The target is a DUF2695 domain-containing protein from Arthrobacter. Its binding site is mostly helical, with hydrophobic side chains lying among polar and charged ones.

Target sequence: MDDQQVPDIEGQLRLLSDQLTLPKPGECLLCYTYRMLEFGCNGLIWARHYRDLMAPRATGLEARLAAKGGYCDCEIFANGYEPNADLWDPGGYCAEHQPDPLPPCQQVRRGSTQPCRLWRPRWRPPGGRVYRWW

Starting minibinder, 71 residues long: NPDPDYALRIIDLLMDKLSRMEDGPAKEFKKEARASMNEYRRILKGDPSEEELNFIFWELLKIYIMIMPLQ

Modelled complex:
Amino acid sequence: MDDQQVPDIEGQLRLLSDQLTLPKPGECLLCYTYRMLEFGCNGLIWARHYRDLMAPRATGLEARLAAKGGYCDCEIFANGYEPNADLWDPGGYCAEHQPDPLPPCQQVRRGSTQPCRLWRPRWRPPGGRVYRWW
Amino acid sequence: NPDPDYALRIIDLLMDKLSRMEDGPAKEFKKEARASMNEYRRILKGDPSEEELNFIFWELLKIYIMIMPLQ
Repeated sequence: MDDQQVPDIEGQLRLLSDQLTLPKPGECLLCYTYRMLEFGCNGLIWARHYRDLMAPRATGLEARLAAKGGYCDCEIFANGYEPNADLWDPGGYCAEHQPDPLPPCQQVRRGSTQPCRLWRPRWRPPGGRVYRWW
Repeated sequence: NPDPDYALRIIDLLMDKLSRMEDGPAKEFKKEARASMNEYRRILKGDPSEEELNFIFWELLKIYIMIMPLQ
């Protein structure tokens, strides 16, 4: 059996898409979502994709992310969480430094939507403005 | 690495998939994706550089990825 079966175009795209977009074993929500921003941001598509595959019981995920200002996948990082500077720095200190790439995820328990230790919540000052509906 | 003909076939596939998507919340995504792919067709038919071909393939893969995980 020497013939190699070549999938059709859609089969090839699906294989590449699966390889590029599956969470890794033990990968936390934030490491996954950060990696996926390369492909785009449209609402919480990556956070929800992670939940559907890795943590399907986390039905309050959107509300918890929104409470930290994360209404889309990029806002999770702009408003909710930041790199733990003790472990890595994705922003350069000067024009001569390369930003650190995302290190290997330090992993979380199966079914968890908690970040691993590469991330920490952004701090908000006490009495900071919070817009609220009654 | 895909050649220009392979990339053109991917565009045909994605245009067909976009045509079957409901407009609704995807209306702006569909409009932007079609506009981009029409421009990529022009480049692909006009003897693209290796850099242009790699860029277009990556962009087409991103469009596919954004369509398929949302189902």

The binder meets the site mainly through helices 1 and 3. All structures are computed, and every change in binding is a model's prediction about the interface, not a measurement. Each design mutates the best binder so far, called the baseline, and is compared with it.

Are Ile10Leu and Ile65Val together likely to reinforce the interaction? In helix 1, Ile10 rests on target Leu13, while in helix 3, Ile65 sits among target Ser17, Thr21, Phe39 and Trp46. No, they likely undermine it. Leu10 keeps its partner, but Val65 loses target Thr21. The shorter side chain may leave a gap, though either mutation could be responsible.

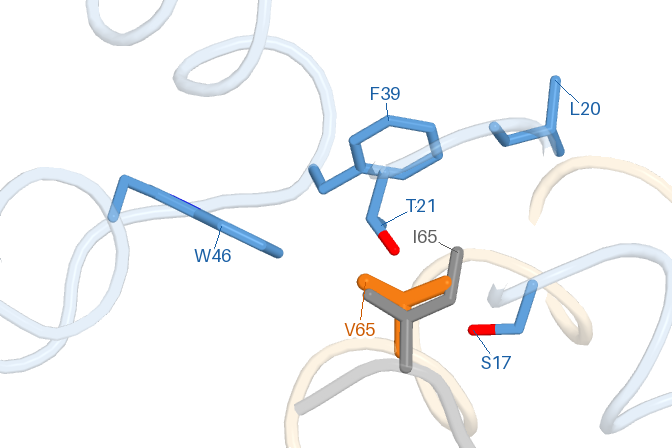
Ile65Val near target Ser17, Thr21, Phe39 and Trp46, with the old side chain gray, the new one orange and target residues blue. These views use one predicted model apiece and draw its polar contacts as dashes; the description keeps to bonds found in a majority of the models.

My budget covers only designs predicted to bind better, so does Met68Glu qualify? Met68, in helix 3, has no lasting contact with the target. It qualifies: predicted binding goes up, and this becomes the baseline. Glu68 forms a salt bridge with target Arg14, and this pairing of opposite charges probably explains the gain.

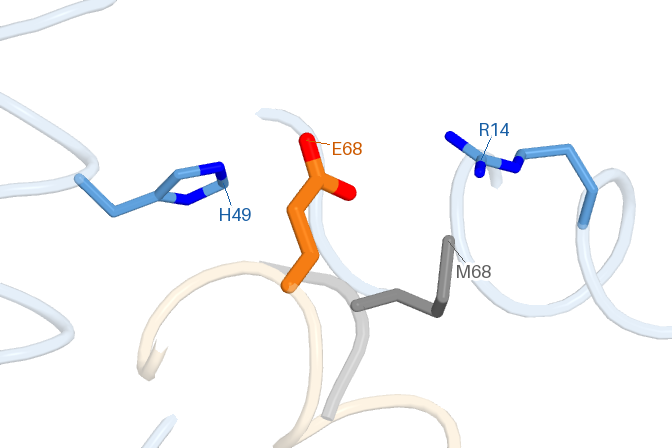
Met68Glu with target Arg14 and His49.

Would Tyr64His change how the binder is expected to bind? Tyr64, in helix 3, lies against target Leu13, Arg14 and Ser17 and hydrogen-bonds to that arginine. Yes, it is expected to bind more weakly. His64 retains only target Leu13, suggesting that the smaller ring cannot span this stretch of helix.

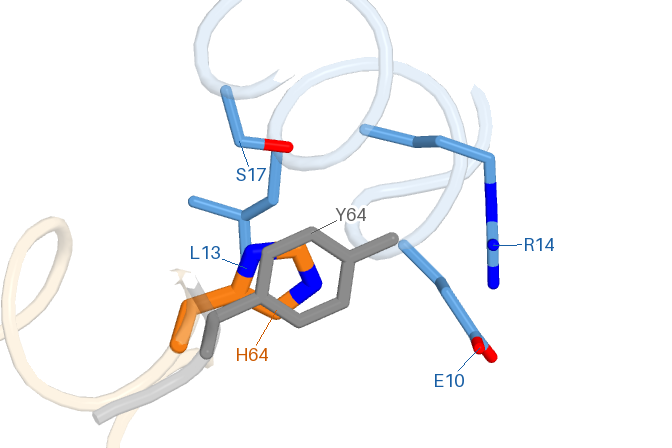
Tyr64His beside target Glu10, Leu13, Arg14 and Ser17.

Do Leu13Asn and Phe29Asn weaken or strengthen the modelled grip? The binder's Leu13, in helix 1, leans on target Glu10, while Phe29, in helix 2, has no regular target partner. They weaken it. Asn13 touches target Ile9 instead, Asn29 stays unengaged, and binder Tyr64 gains a hydrogen bond to target Glu10. Asparagine is polar and a poor helix former, so either replacement may unsettle the binder's fold.

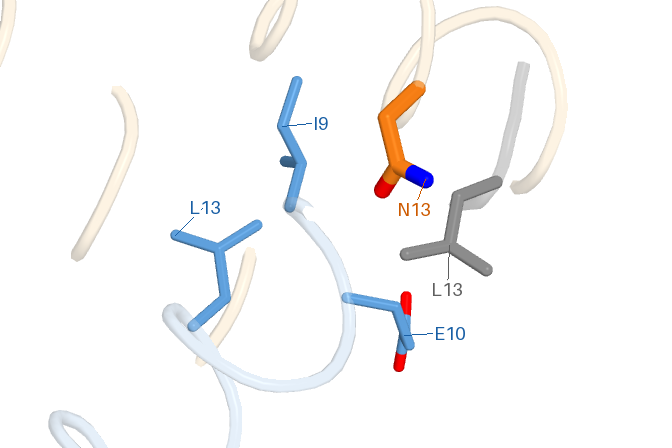
Leu13Asn with target Ile9, Glu10 and Leu13.

Is the interaction likely to be reinforced by Leu70Val? Leu70, at the end of helix 3, contacts target Asn42 and Ile45. No, it is likely undermined severely. Val70 meets target His49 instead, binder Met66 loses target Ile45, and target Arg14 picks up binder Gln71 and a backbone hydrogen bond with binder Glu68. The shorter, beta-branched valine appears to reseat the end of the helix less favorably.

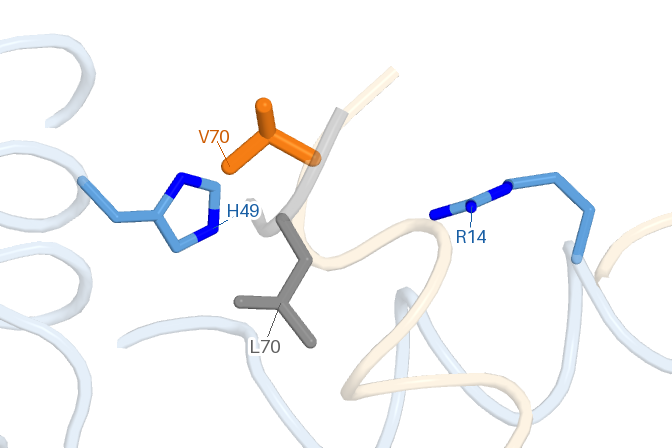
Leu70Val near target Arg14 and His49, with the old binder laid onto the new pose.

Does Tyr64Ile earn a place in a budget reserved for predicted gains? Tyr64 covers target Leu13, Arg14 and Ser17, with a hydrogen bond to the arginine. It doesn't; predicted binding falls sharply. Ile64 reaches only target Leu13, although binder Trp58 gains contact with target Glu38. Hydrophobicity alone seems insufficient here, since isoleucine, like histidine, lacks tyrosine's reach.

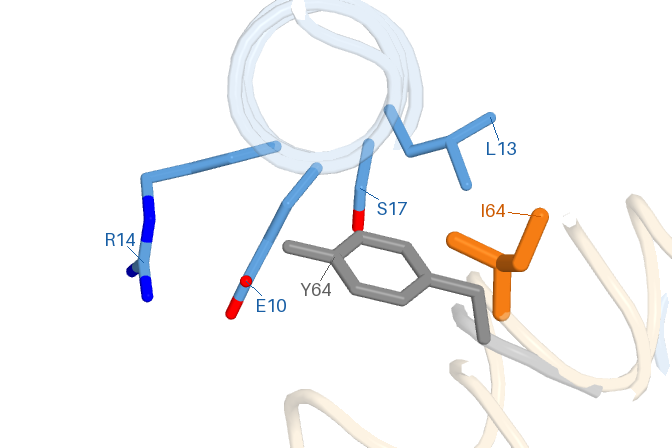
Tyr64Ile beside target Glu10, Leu13, Arg14 and Ser17.

Would the Ile65Thr design bind any differently from the baseline? Ile65 nestles among target Ser17, Leu20, Thr21, Phe39 and Trp46. Yes, it is predicted to bind more weakly. Thr65 loses target Leu20 and Trp46, probably because a small, polar side chain fills this largely hydrophobic pocket poorly.

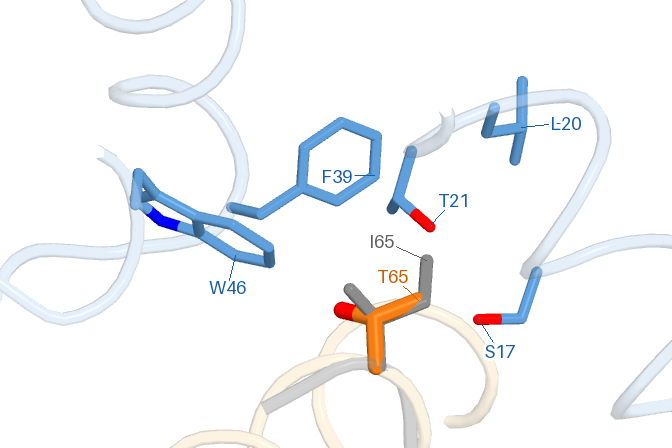
Ile65Thr among target Ser17, Leu20, Thr21, Phe39 and Trp46.

Could you tell me whether Phe29Arg with Tyr64His tightens or loosens the computed grip? Phe29 makes no consistent target contact, whereas Tyr64 engages target Leu13, Arg14 and Ser17. The pair loosens it. Arg29 touches and hydrogen-bonds to target Asn42, but His64 again keeps only target Leu13, and binder Lys17 comes near the like-charged target Arg14. The new bond apparently cannot offset a histidine that is already unfavorable alone.

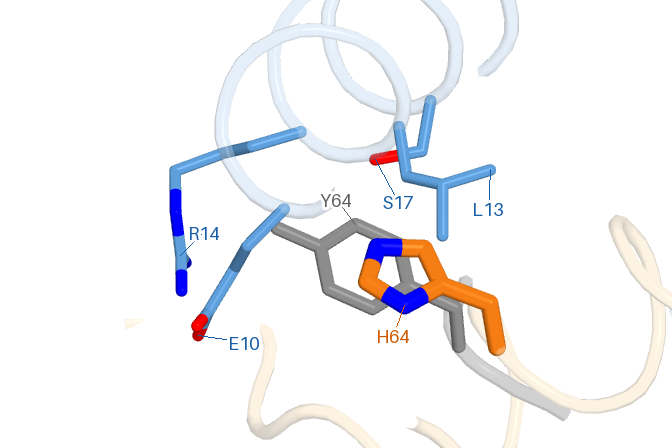
Tyr64His with target Glu10, Leu13, Arg14 and Ser17.

Are Ile10Leu and Trp58Tyr likely to reinforce the interaction? Ile10 contacts target Leu13, and Trp58, in helix 3, rests against target Phe39. No, they likely undermine it. Leu10 adds target Ile9, while Tyr58 trades target Phe39 for contact and a hydrogen bond with target Glu38. Lost aromatic packing may be the cost, but Ile10Leu also appears in an earlier unfavorable pair, so the cause stays open.

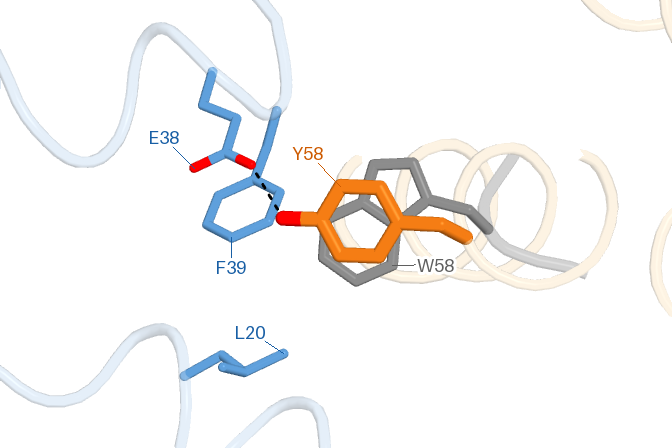
Trp58Tyr near target Leu20, Glu38 and Phe39.

If I can afford only expected improvements, does Leu8Arg qualify? Leu8, in helix 1, has no stable partner on the target. It does; predicted binding rises, and Arg8 joins Glu68 in the baseline. Arg8 has no such partner either, so the contacts do not explain the gain.

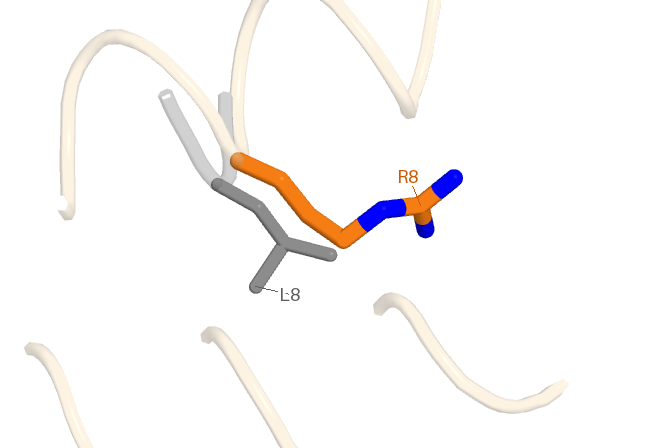
Leu8Arg, with no target residue close enough to be drawn.

Would Asn54Arg make any difference to predicted binding? Asn54 sits in helix 3 without persistently touching the target. No, essentially none, and the baseline keeps Asn54. Arg54 is just as unengaged, which probably explains why the added charge matters so little.

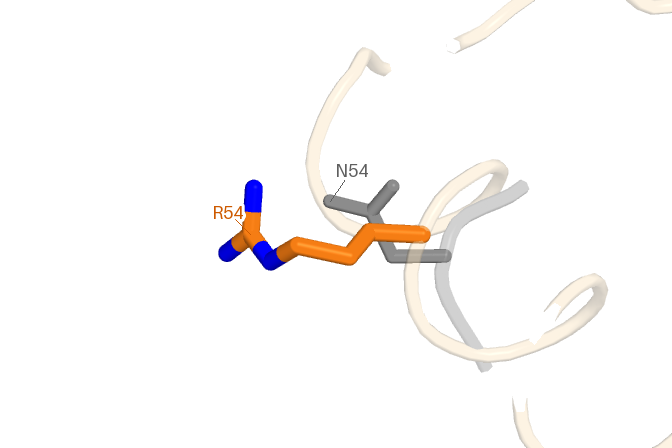
Asn54Arg, with no target residue near enough to show.

Do Tyr6Lys and Pro25Asn weaken or strengthen the grip? Tyr6, in helix 1, lies on target Ile9 and hydrogen-bonds to target Gln12, while Pro25, in a loop, grazes target Asn42. Neither: the modelled grip is essentially unchanged, and the pair is not kept. Lys6 preserves the hydrogen bond but loses the packing, and Asn25 makes a backbone hydrogen bond to target Asn42. The effects may be small, or may cancel.

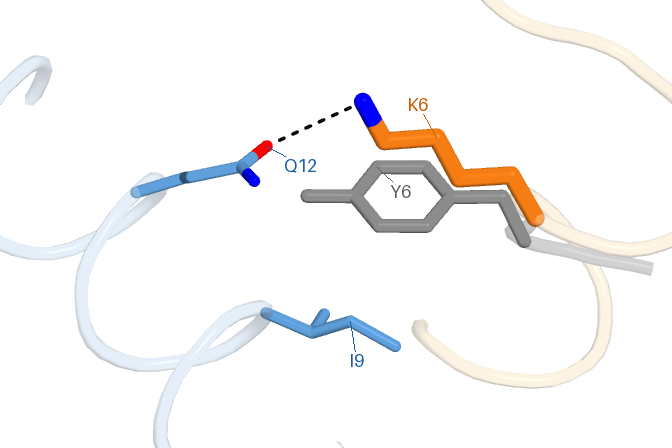
Tyr6Lys with target Ile9 and Gln12.

Is the interaction likely to be reinforced by Ile65Leu with Glu68Gln? Ile65 fills the pocket of target Ser17, Leu20, Thr21, Phe39 and Trp46, and Glu68 pairs with target Arg14. No, it is likely undermined badly. Leu65 loses target Leu20 and Trp46, while neutral Gln68 gives up the salt bridge and merely brushes target Glu10. Neighboring contacts rearrange too, with binder Tyr64 losing its hydrogen bond to target Arg14. Altered shape and lost charge could both contribute.

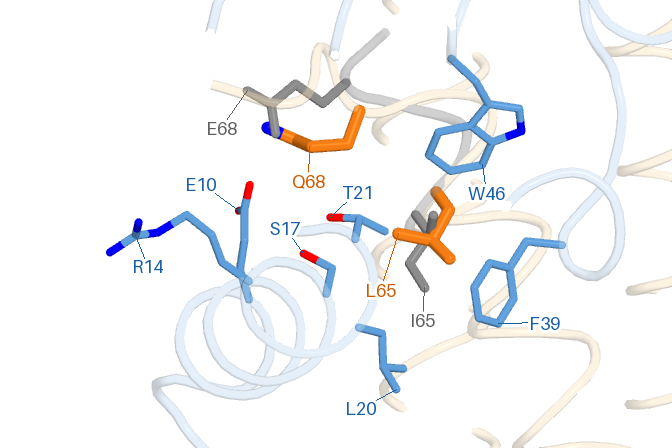
Ile65Leu and Glu68Gln with target Glu10, Arg14, Leu20, Phe39 and Trp46.

With funds only for predicted gains, can I include Glu68Arg plus Pro69Arg? Glu68 holds the salt bridge to target Arg14, and its helix 3 neighbor Pro69 rests on target Ile45 and Trp46. You can; predicted binding goes up, and both mutations enter the baseline. Arg68 lies along target Arg14, hydrogen-bonds to target Ser17 and forms a salt bridge with target Asp18. Arg69 keeps proline's partners and adds packing and a hydrogen bond with target His49. Together, these long side chains seem to outweigh the loss of binder Tyr64's hydrogen bond to target Arg14 and binder Met66's contact with target Trp46.

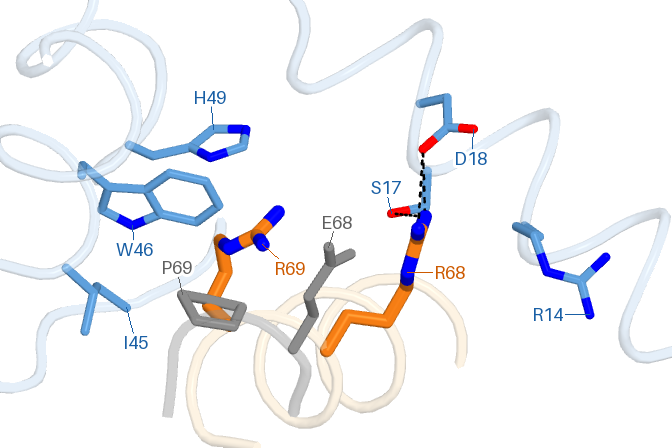
Glu68Arg and Pro69Arg with target Arg14, Ser17, Asp18, Ile45, Trp46 and His49.

Would Leu61Ile and Met66Gly leave the binder binding any differently? In helix 3, Leu61 touches target Leu16 and Leu20, and Met66 covers target Phe39, Gly40 and Ile45. Yes, far more weakly, the model predicts. Ile61 keeps only target Leu16, and Gly66 holds no lasting contact. Binder Pro25 also loses a backbone hydrogen bond to target Asn42, and binder Tyr64 parts from target Glu10. Glycine removes a side chain and tends to loosen helices, a plausible cause that this pair does not isolate.

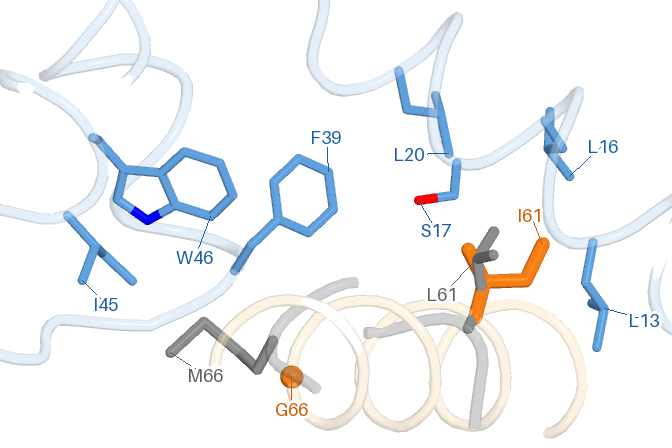
Leu61Ile and Met66Gly with target Leu16, Leu20, Phe39 and Ile45.

Could you advise whether Arg69His weakens or strengthens the grip? Arg69 contacts target Ile45, Trp46 and His49, hydrogen-bonding to the last. Neither: the computed grip is about the same, so Arg69 stays. His69 loses that bond and target Ile45, but keeps the other partners and takes over target Thr21 from binder Ile65. Packing against the target's rings may matter more than the hydrogen bond.

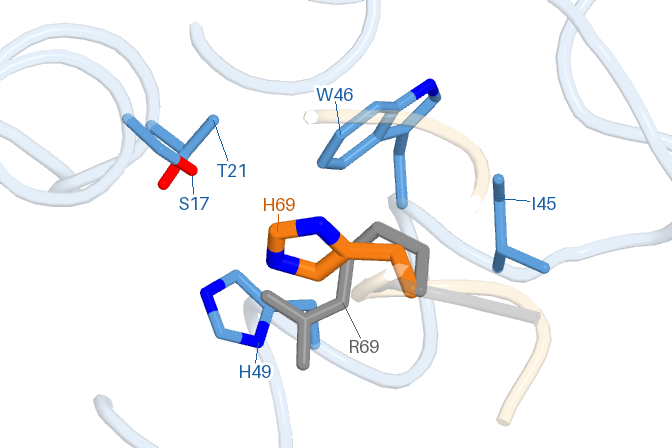
Arg69His near target Thr21, Ile45, Trp46 and His49.

Is Leu61Asn likely to reinforce the interaction? Leu61 sits against target Leu16 and Leu20. No, it likely leaves it as is, and the baseline stands. Asn61 touches only target Leu16, but binder Ile65 picks up target Leu20 and binder Tyr64 hydrogen-bonds to target Glu10, which may compensate. This tolerance hints that Met66Gly is the costlier half of the earlier pair.

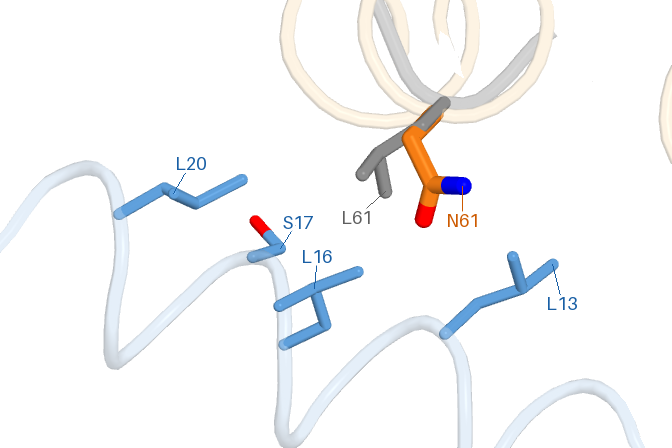
Leu61Asn beside target Leu13, Leu16, Ser17 and Leu20.

The best design overall differs from the start by Leu8Arg, Met68Arg and Pro69Arg. It is predicted to bind far better than the starting binder, and its interface is modelled with confidence.

Final sequence: NPDPDYARRIIDLLMDKLSRMEDGPAKEFKKEARASMNEYRRILKGDPSEEELNFIFWELLKIYIMIRRLQ

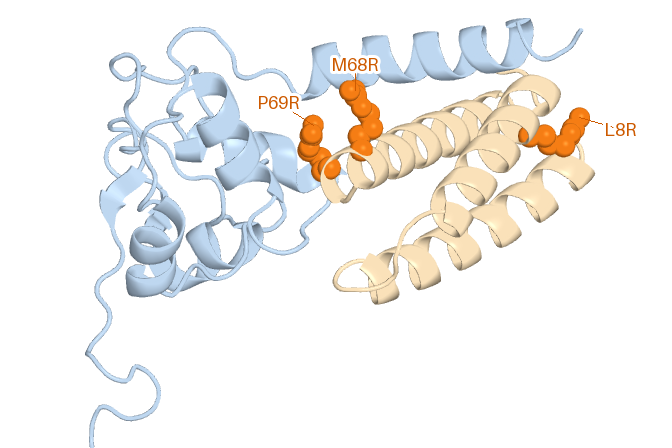
The whole final complex, with the target pale blue, the binder pale orange and the side chains that differ from the start as orange spheres.

For this target, the predictions favor a binder whose helix 3 combines well-fitted packing with long polar side chains near its end. They favor tyrosine at position 64, spanning target Leu13, Arg14 and Ser17, and isoleucine at 65, against target Phe39 and Trp46. Leucine suits 70, and methionine is probably worth keeping at 66. Position 68 benefits from a salt bridge, either glutamate to target Arg14 or, in the best design, arginine to target Asp18, alongside arginine or histidine at 69 facing target Trp46 and His49. Helix 1 adds contacts with target Ile9, Glu10 and Leu13, and arginine at binder position 8 is favored for reasons the contacts do not reveal.

The predictions tolerate arginine at binder position 54 and asparagine at 61. They argue against shorter side chains at 64, 65 and 70 and, on the evidence of paired mutations only, against glycine at 66, asparagines at 13 and 29, leucine at 10 with tyrosine at 58, and leucine at 65 with glutamine at 68.